The target is the type III secretion chaperone SycN from Hyphomicrobiales.

Target sequence: MASLSSAALVTVETFAGAMGLPARASADGSYAFRFARSGTLSITPASDDRVVMSLAWMPERRDASGPRQLLAAATHDPATGRYLHTGMAPDGSFVAAVNLDQRHLDLPTLDQWLRRLLDLRSAFG

Starting binder sequence: SEEEEIELFKQKVKNFKKDVLGMSDEEIEEIFEENLKFDEEKGIISILFTYKGKSWFFLYPLE

Modelled complex:
Amino acid sequence: MASLSSAALVTVETFAGAMGLPARASADGSYAFRFARSGTLSITPASDDRVVMSLAWMPERRDASGPRQLLAAATHDPATGRYLHTGMAPDGSFVAAVNLDQRHLDLPTLDQWLRRLLDLRSAFG
Amino acid sequence: SEEEEIELFKQKVKNFKKDVLGMSDEEIEEIFEENLKFDEEKGIISILFTYKGKSWFFLYPLE
């Protein structure tokens, strides 16, 4: 099972503290942060070198335009060199996710991607 | 074209499976073969699958 490195764990704990939220790992080693209106942010170890940061939310509208817009949002981000992924859960939740280098995970990177994920979510209402 | 949209859908789902879920190329193809659906009447391509205890759903209305 993958886990966060000691350095990445300290970074995630500091990030949680800056948001006033507890940093508690789930059984799979992931950390989840629930926002009242924006959804659930997760930080999940993917391998020794990689971590997945994702935002999951329930869209207000369930028409066909949402899934089409969501898939279109999945693209390479030239500013960061990372691919922004999108998906859905069976309950209809939308998910946006990015795979990040755990060895260079720091507070500016987490803050940048939180803003990017929240910006993407805002397009869906 | 519809064919191009279908291939784009499959590529984006493949990217998710690989980079987000950590699937091997063999697992990626097996899951497509078993679960990809095309609803010709509604013009909808979709896939619903479970991987390591979590389920994922992708849906795309063509056109």

All structures and binding effects here are computed rather than measured, and they may be mistaken.

## Mutant 1: F16H

For the F16H mutant, we would expect weaker binding than for the incumbent, the best design so far, which at this point is the starting binder. F16, in the binder's first helix, rests against H85, T86 and G87 on a target strand. The mutant cannot be placed confidently on the target, so the contacts of H16 are unknown. Histidine keeps a flat ring but is smaller and more polar, which suggests that the site favors a large nonpolar face.

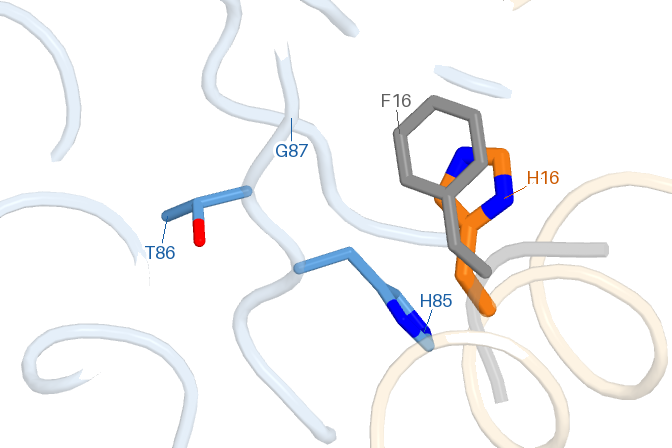
F16H beside target H85, T86 and G87, with the old side chain in gray, the new one in orange and target residues in blue. These views use one predicted model apiece and draw its polar contacts as dashes; the text counts only contacts that most of the models share.

## Mutant 2: F16S

The predicted affinity conferred by F16S trails that of the incumbent. Serine replaces the ring that covers target H85, T86 and G87 with a short, polar side chain, and no reliable bound structure emerges. Glycine has no side chain, so G87 leaves room for a partner to lie close to the strand. Serine is probably too small to fill that space.

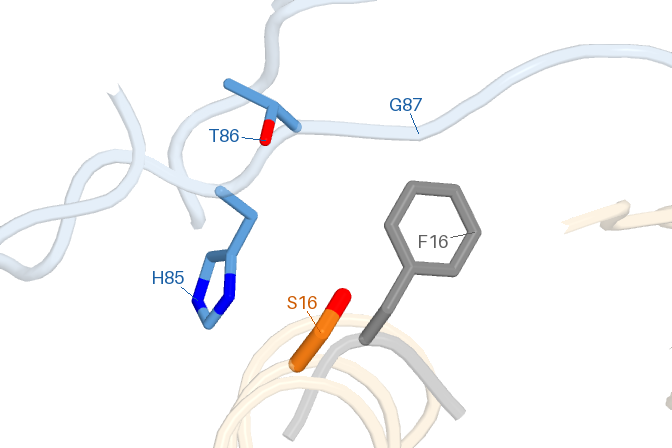
F16S with target residues H85, T86 and G87.

## Mutant 3: F58A

After F58A, the binder is expected to bind more loosely. F58 lies on the binder's third strand and, like F16, meets target G87. The mutant's position on the target is uncertain. Alanine is nonpolar, but a single methyl group presumably cannot replace the broad surface that the ring lays over the glycine.

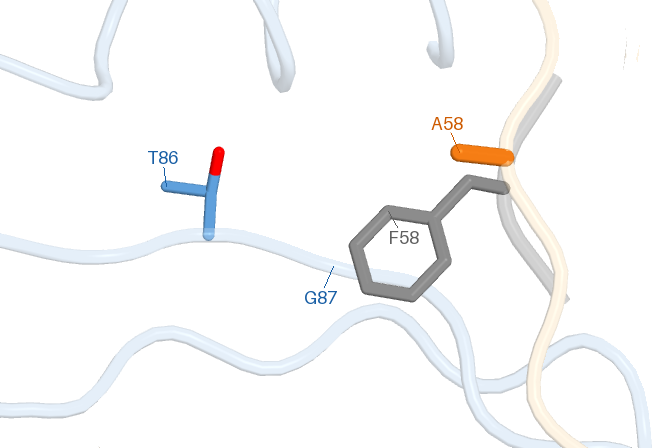
F58A with target residues T86 and G87.

## Mutant 4: E63D

E63D is predicted to leave affinity about level with the incumbent's. The binder's last residue sits in a loop and only grazes target R68, whether it is glutamate or aspartate. The change keeps the negative charge and shortens the side chain by one carbon, which appears to matter little for so marginal a contact. E63 is retained.

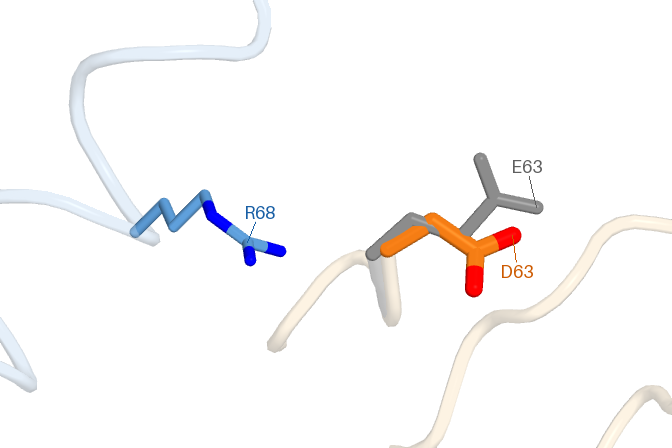
E63D with target residue R68.

## Mutant 5: K12M

With K12M, we would expect binding to be weaker than the incumbent's. K12, in the binder's first helix, lies against target L71 and A74 and donates hydrogen bonds to the backbone of both, where a target helix gives way to a loop. Methionine offers a similarly long, flexible chain but has no amino group to donate them. The mutant yields no dependable model of the complex, so the loss of these bonds is a plausible cause rather than an observed one.

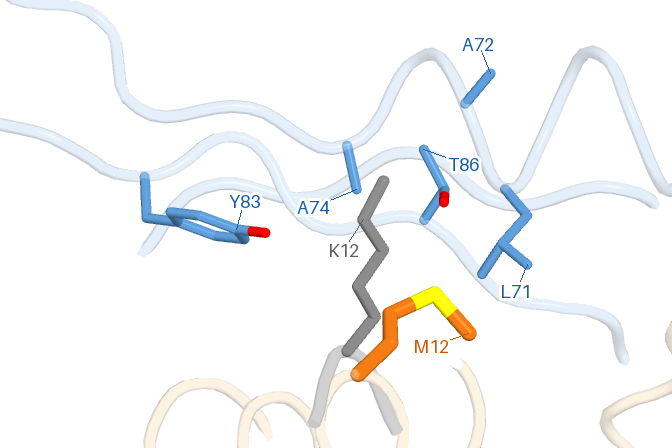
K12M with target residues L71, A72, A74, Y83 and T86.

## Mutant 6: F9L

The computed affinity of F9L falls below the incumbent's. F9, about one helical turn before K12 in the binder, makes a nonpolar contact with target L71. Leucine is also hydrophobic, yet the mutant has no well-defined placement. Hydrophobicity alone therefore seems insufficient, and the reach or flat shape of the ring may be what suits L71.

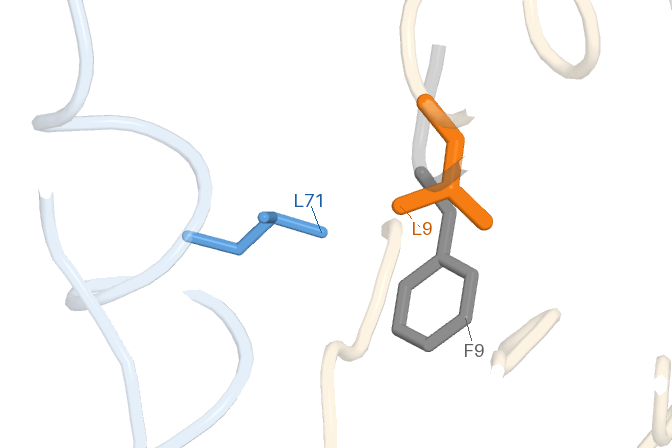
F9L with target residue L71.

## Mutant 7: Y60E

After Y60E, the binder is modelled as binding less tightly. Y60, on the binder's third strand, lies against R68 and L71 of the target helix. Glutamate could in principle pair with the arginine, but no trustworthy bound arrangement supports that idea. An aromatic ring can accommodate both an arginine side chain and a leucine, whereas a carboxylate is a poor neighbor for leucine, which may explain the result.

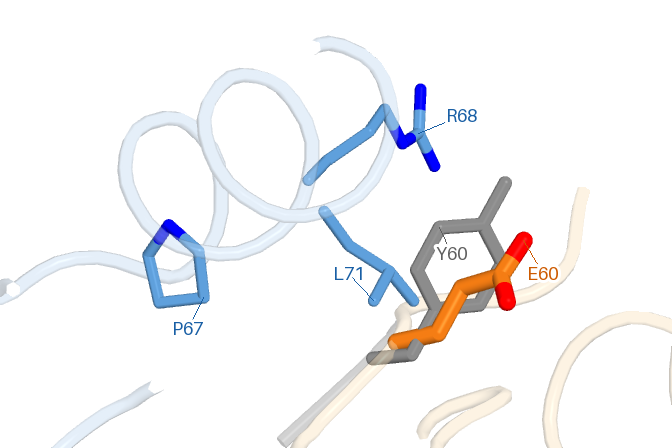
Y60E with target residues P67, R68 and L71.

## Mutant 8: L8E

L8E is predicted to enhance affinity relative to the incumbent. Position 8 is in the binder's first helix, and neither the leucine nor the glutamate touches the target consistently, so the contacts do not explain the gain. One possibility is that glutamate suits a solvent-facing position or steadies the helix by pairing with nearby binder lysines. The mutant becomes the incumbent, and E8 is carried forward.

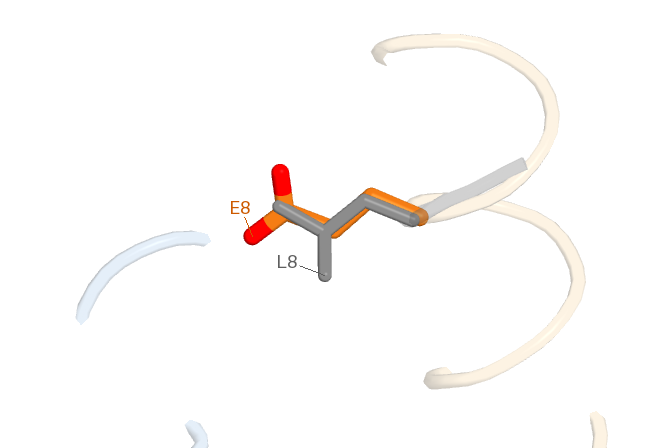
L8E, with no target residue close enough to be drawn.

## Mutant 9: W56Y

For W56Y, we would expect much weaker binding than for the new incumbent. W56, on the binder's third strand, sits against V95 on a target strand. How the mutant would dock is unresolved. Tyrosine remains aromatic but trades the fused double ring for a single ring with a hydroxyl, so the site may depend on tryptophan's particular shape and broad nonpolar surface.

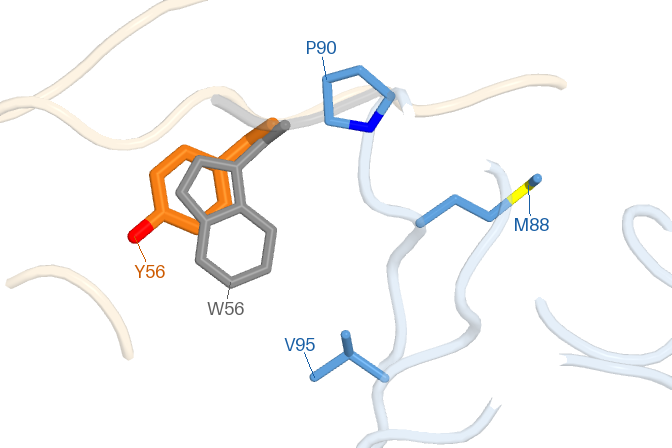
W56Y with target residues M88, P90 and V95.

## Mutant 10: W56V

The affinity predicted for W56V is lower than the incumbent's. Valine is hydrophobic and well suited to strands, but it probably lacks the reach to cover target V95 as tryptophan does. Again, no bound structure can be assigned with confidence. The predicted loss is smaller than with tyrosine, so size alone does not order the outcomes, although both point to a preference for tryptophan.

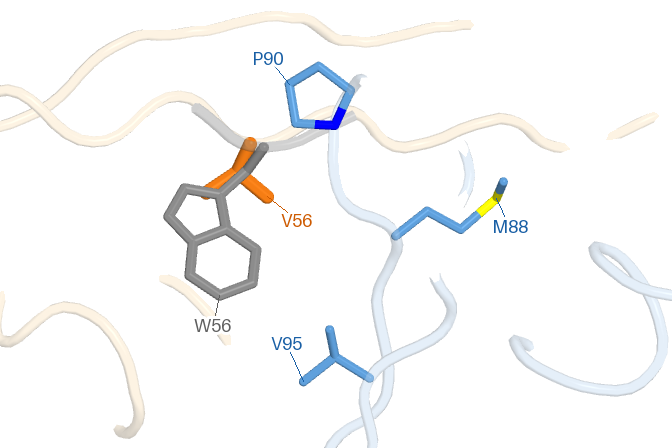
W56V with target residues M88, P90 and V95.

## Mutant 11: F58D

After F58D, the binder is expected to bind far more loosely, a larger loss than with alanine. The change removes the ring over target G87 and introduces a negative charge, and the resulting complex is poorly defined. Burying a carboxylate without a partner is costly because it must shed its water, and that cost may add to the loss of the ring.

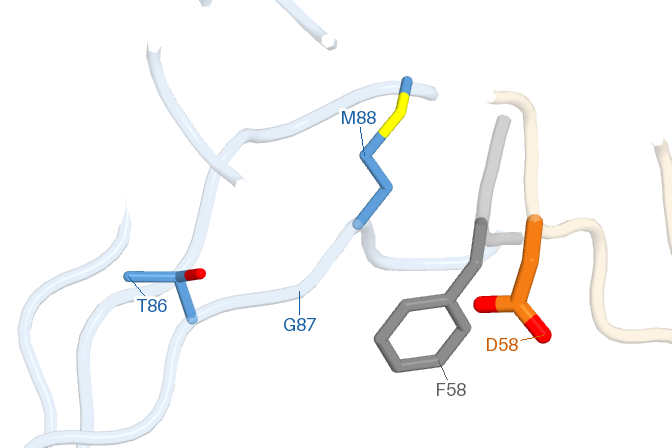
F58D with target residues T86, G87 and M88.

## Mutant 12: F16R

F16R, compared with the incumbent, is predicted to reduce affinity sharply. In the incumbent, F16 contacts target T86 and G87, while the mutant has no credible placement of its own. Arginine supplies bulk, but it is flexible and charged. Together with the histidine and serine results, this suggests that the position needs both size and nonpolar character.

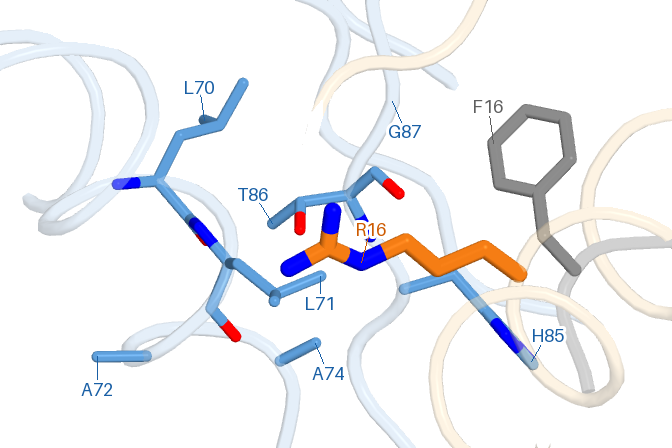
F16R laid onto the earlier design's pose, near target residues including L71, H85, T86 and G87.

## Mutant 13: S55L

For the S55L mutant, we would expect binding far weaker than the incumbent's. S55, on the binder's third strand, touches P90 in a target loop. Leucine might seem a natural partner for proline, but the mutant does not settle into a reliable bound position. The larger, branched side chain may crowd the loop, or the serine hydroxyl may support the binder's own structure. The contacts cannot distinguish these explanations.

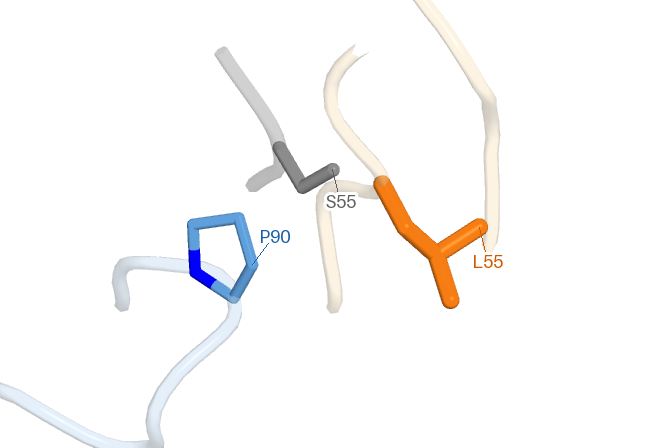
S55L with target residue P90.

## Mutant 14: L59F

The modelled affinity of L59F lies far below the incumbent's. L59, further along the same binder strand, contacts P67 in the target helix. Phenylalanine preserves the hydrophobic character, but the mutant's binding geometry remains undetermined. A longer, rigid ring may fit poorly beside P67 and displace the strand, which would mean that added nonpolar bulk needs room to be useful.

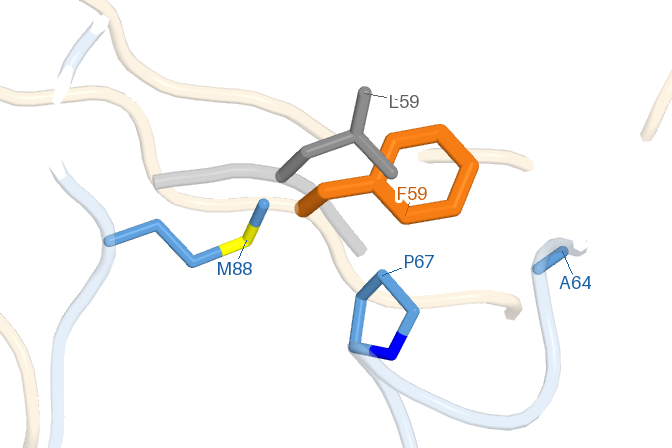
L59F with target residues A64, P67 and M88.

## Mutant 15: F57N

After F57N, the binder is predicted to bind much more tightly. In the incumbent, F57 on the binder's third strand forms a backbone-to-backbone hydrogen bond with target M88, while its ring has no steady contact. N57 keeps that bond and adds a contact with target P90. Nearby, binder L59 shifts from target P67 to M88, and binder P61 picks up P67.

The backbone bond requires no particular side chain, and removing the ring may let the strand seat more favorably against the target. The mutant becomes the incumbent, carrying both E8 and N57.

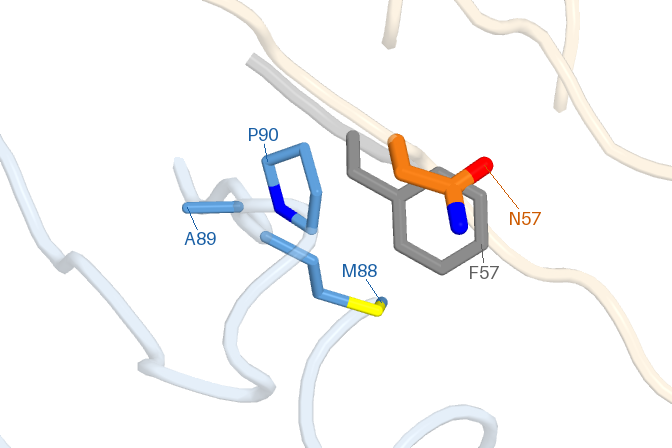
F57N with target residues M88, A89 and P90.

## Mutant 16: V13N

V13N is predicted to improve affinity over the incumbent. Neither valine nor asparagine at this position in the binder's first helix makes a lasting contact with the target. Elsewhere on the helix, however, binder E8 now rests against target L71. A small adjustment of the helix could account for this, but the contacts do not show how N13 would cause it. The mutant becomes the incumbent, adding N13 to E8 and N57.

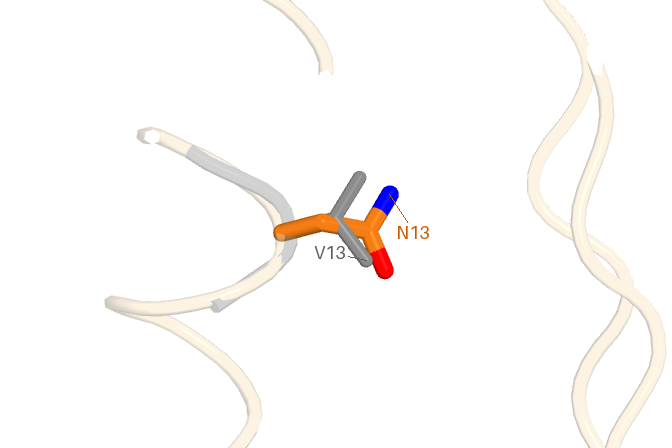
V13N, with no target residue near enough to be drawn.

## Mutant 17: N15L

For N15L, we would expect binding on par with the incumbent's. N15, in the binder's first helix, forms a hydrogen bond with target Y83 in the starting design, but in the incumbent it only brushes Y83 and H85. L15 makes a firmer, nonpolar contact with Y83 without a clear predicted benefit. The position appears to tolerate either chemistry, and N15 is retained.

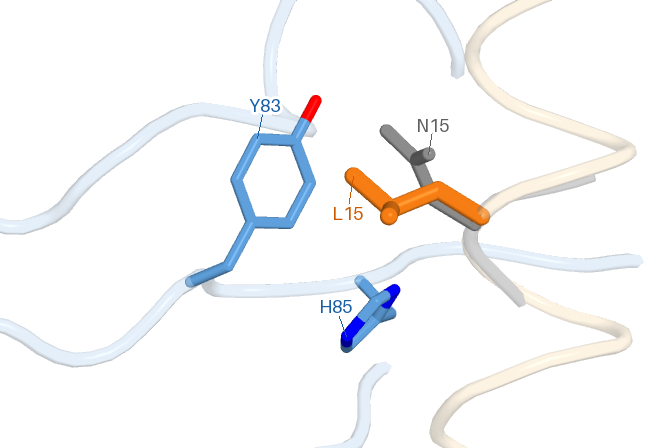
N15L with target residues Y83 and H85.

## Mutant 18: F58L

The expected affinity of F58L trails the incumbent's by a wide margin. Leucine is a sizeable hydrophobic replacement for the ring over target G87, yet the mutant cannot be positioned with any certainty. Alanine, aspartate and leucine all lower predicted affinity here, albeit against different incumbents. The simplest inference is that the flat aromatic face fits the glycine in a way that none of them reproduces.

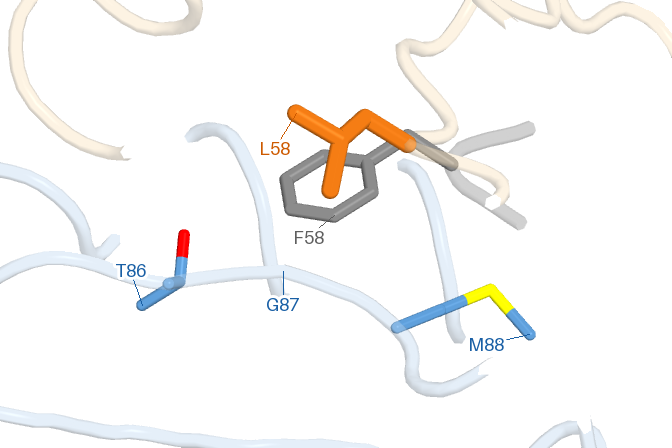
F58L with target residues T86, G87 and M88.

## Final design and target preferences

The best design overall combines L8E, V13N and F57N. It is predicted to bind far more strongly than the starting binder, and its interface is modelled with confidence.

Final binder sequence: SEEEEIEEFKQKNKNFKKDVLGMSDEEIEEIFEENLKFDEEKGIISILFTYKGKSWNFLYPLE

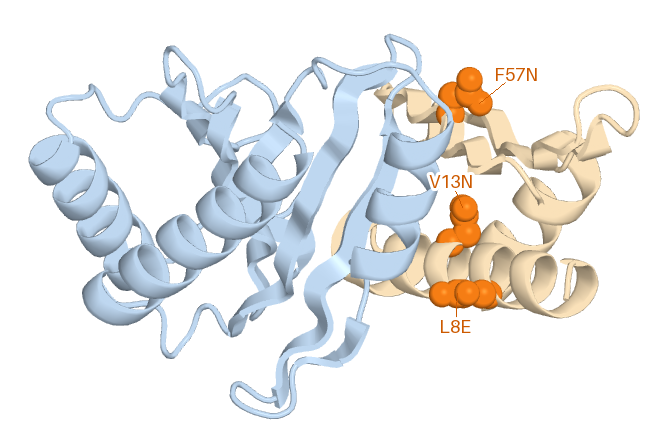
The final complex, with the target in pale blue, the binder in pale orange and the side chains that differ from the start as orange spheres.

The predictions favor a binder whose first helix and third strand together cover the target's H85–M88 strand and the helix bearing P67, R68 and L71. Aromatic side chains carry much of this interface: binder F16 and F58 over target G87, F9 against L71, Y60 against R68 and L71, and W56 against V95. Binder position 12 favors lysine, probably as a hydrogen-bond donor to the backbone of target L71 and A74. Binder D19 adds hydrogen bonds to target H85 and N99, V20 contacts H85 and A97, and P61 contacts A64, P67 and R68, although these three positions are untested.

Along the binder strand, the predictions favor modest side chains between the aromatic ones: serine at 55 by target P90, asparagine at 57 with its backbone bonded to M88, and leucine at 59, which touches both P67 and M88 in the final model. Polar residues are preferred to the original hydrophobic ones at binder positions 8 and 13, for reasons that remain uncertain, while 15 and 63 tolerate the changes tried. The predictions argue against shrinking the five interface aromatics, placing charge at 16, 58 or 60, removing the amino group at 12, and adding bulk at 55 or 59.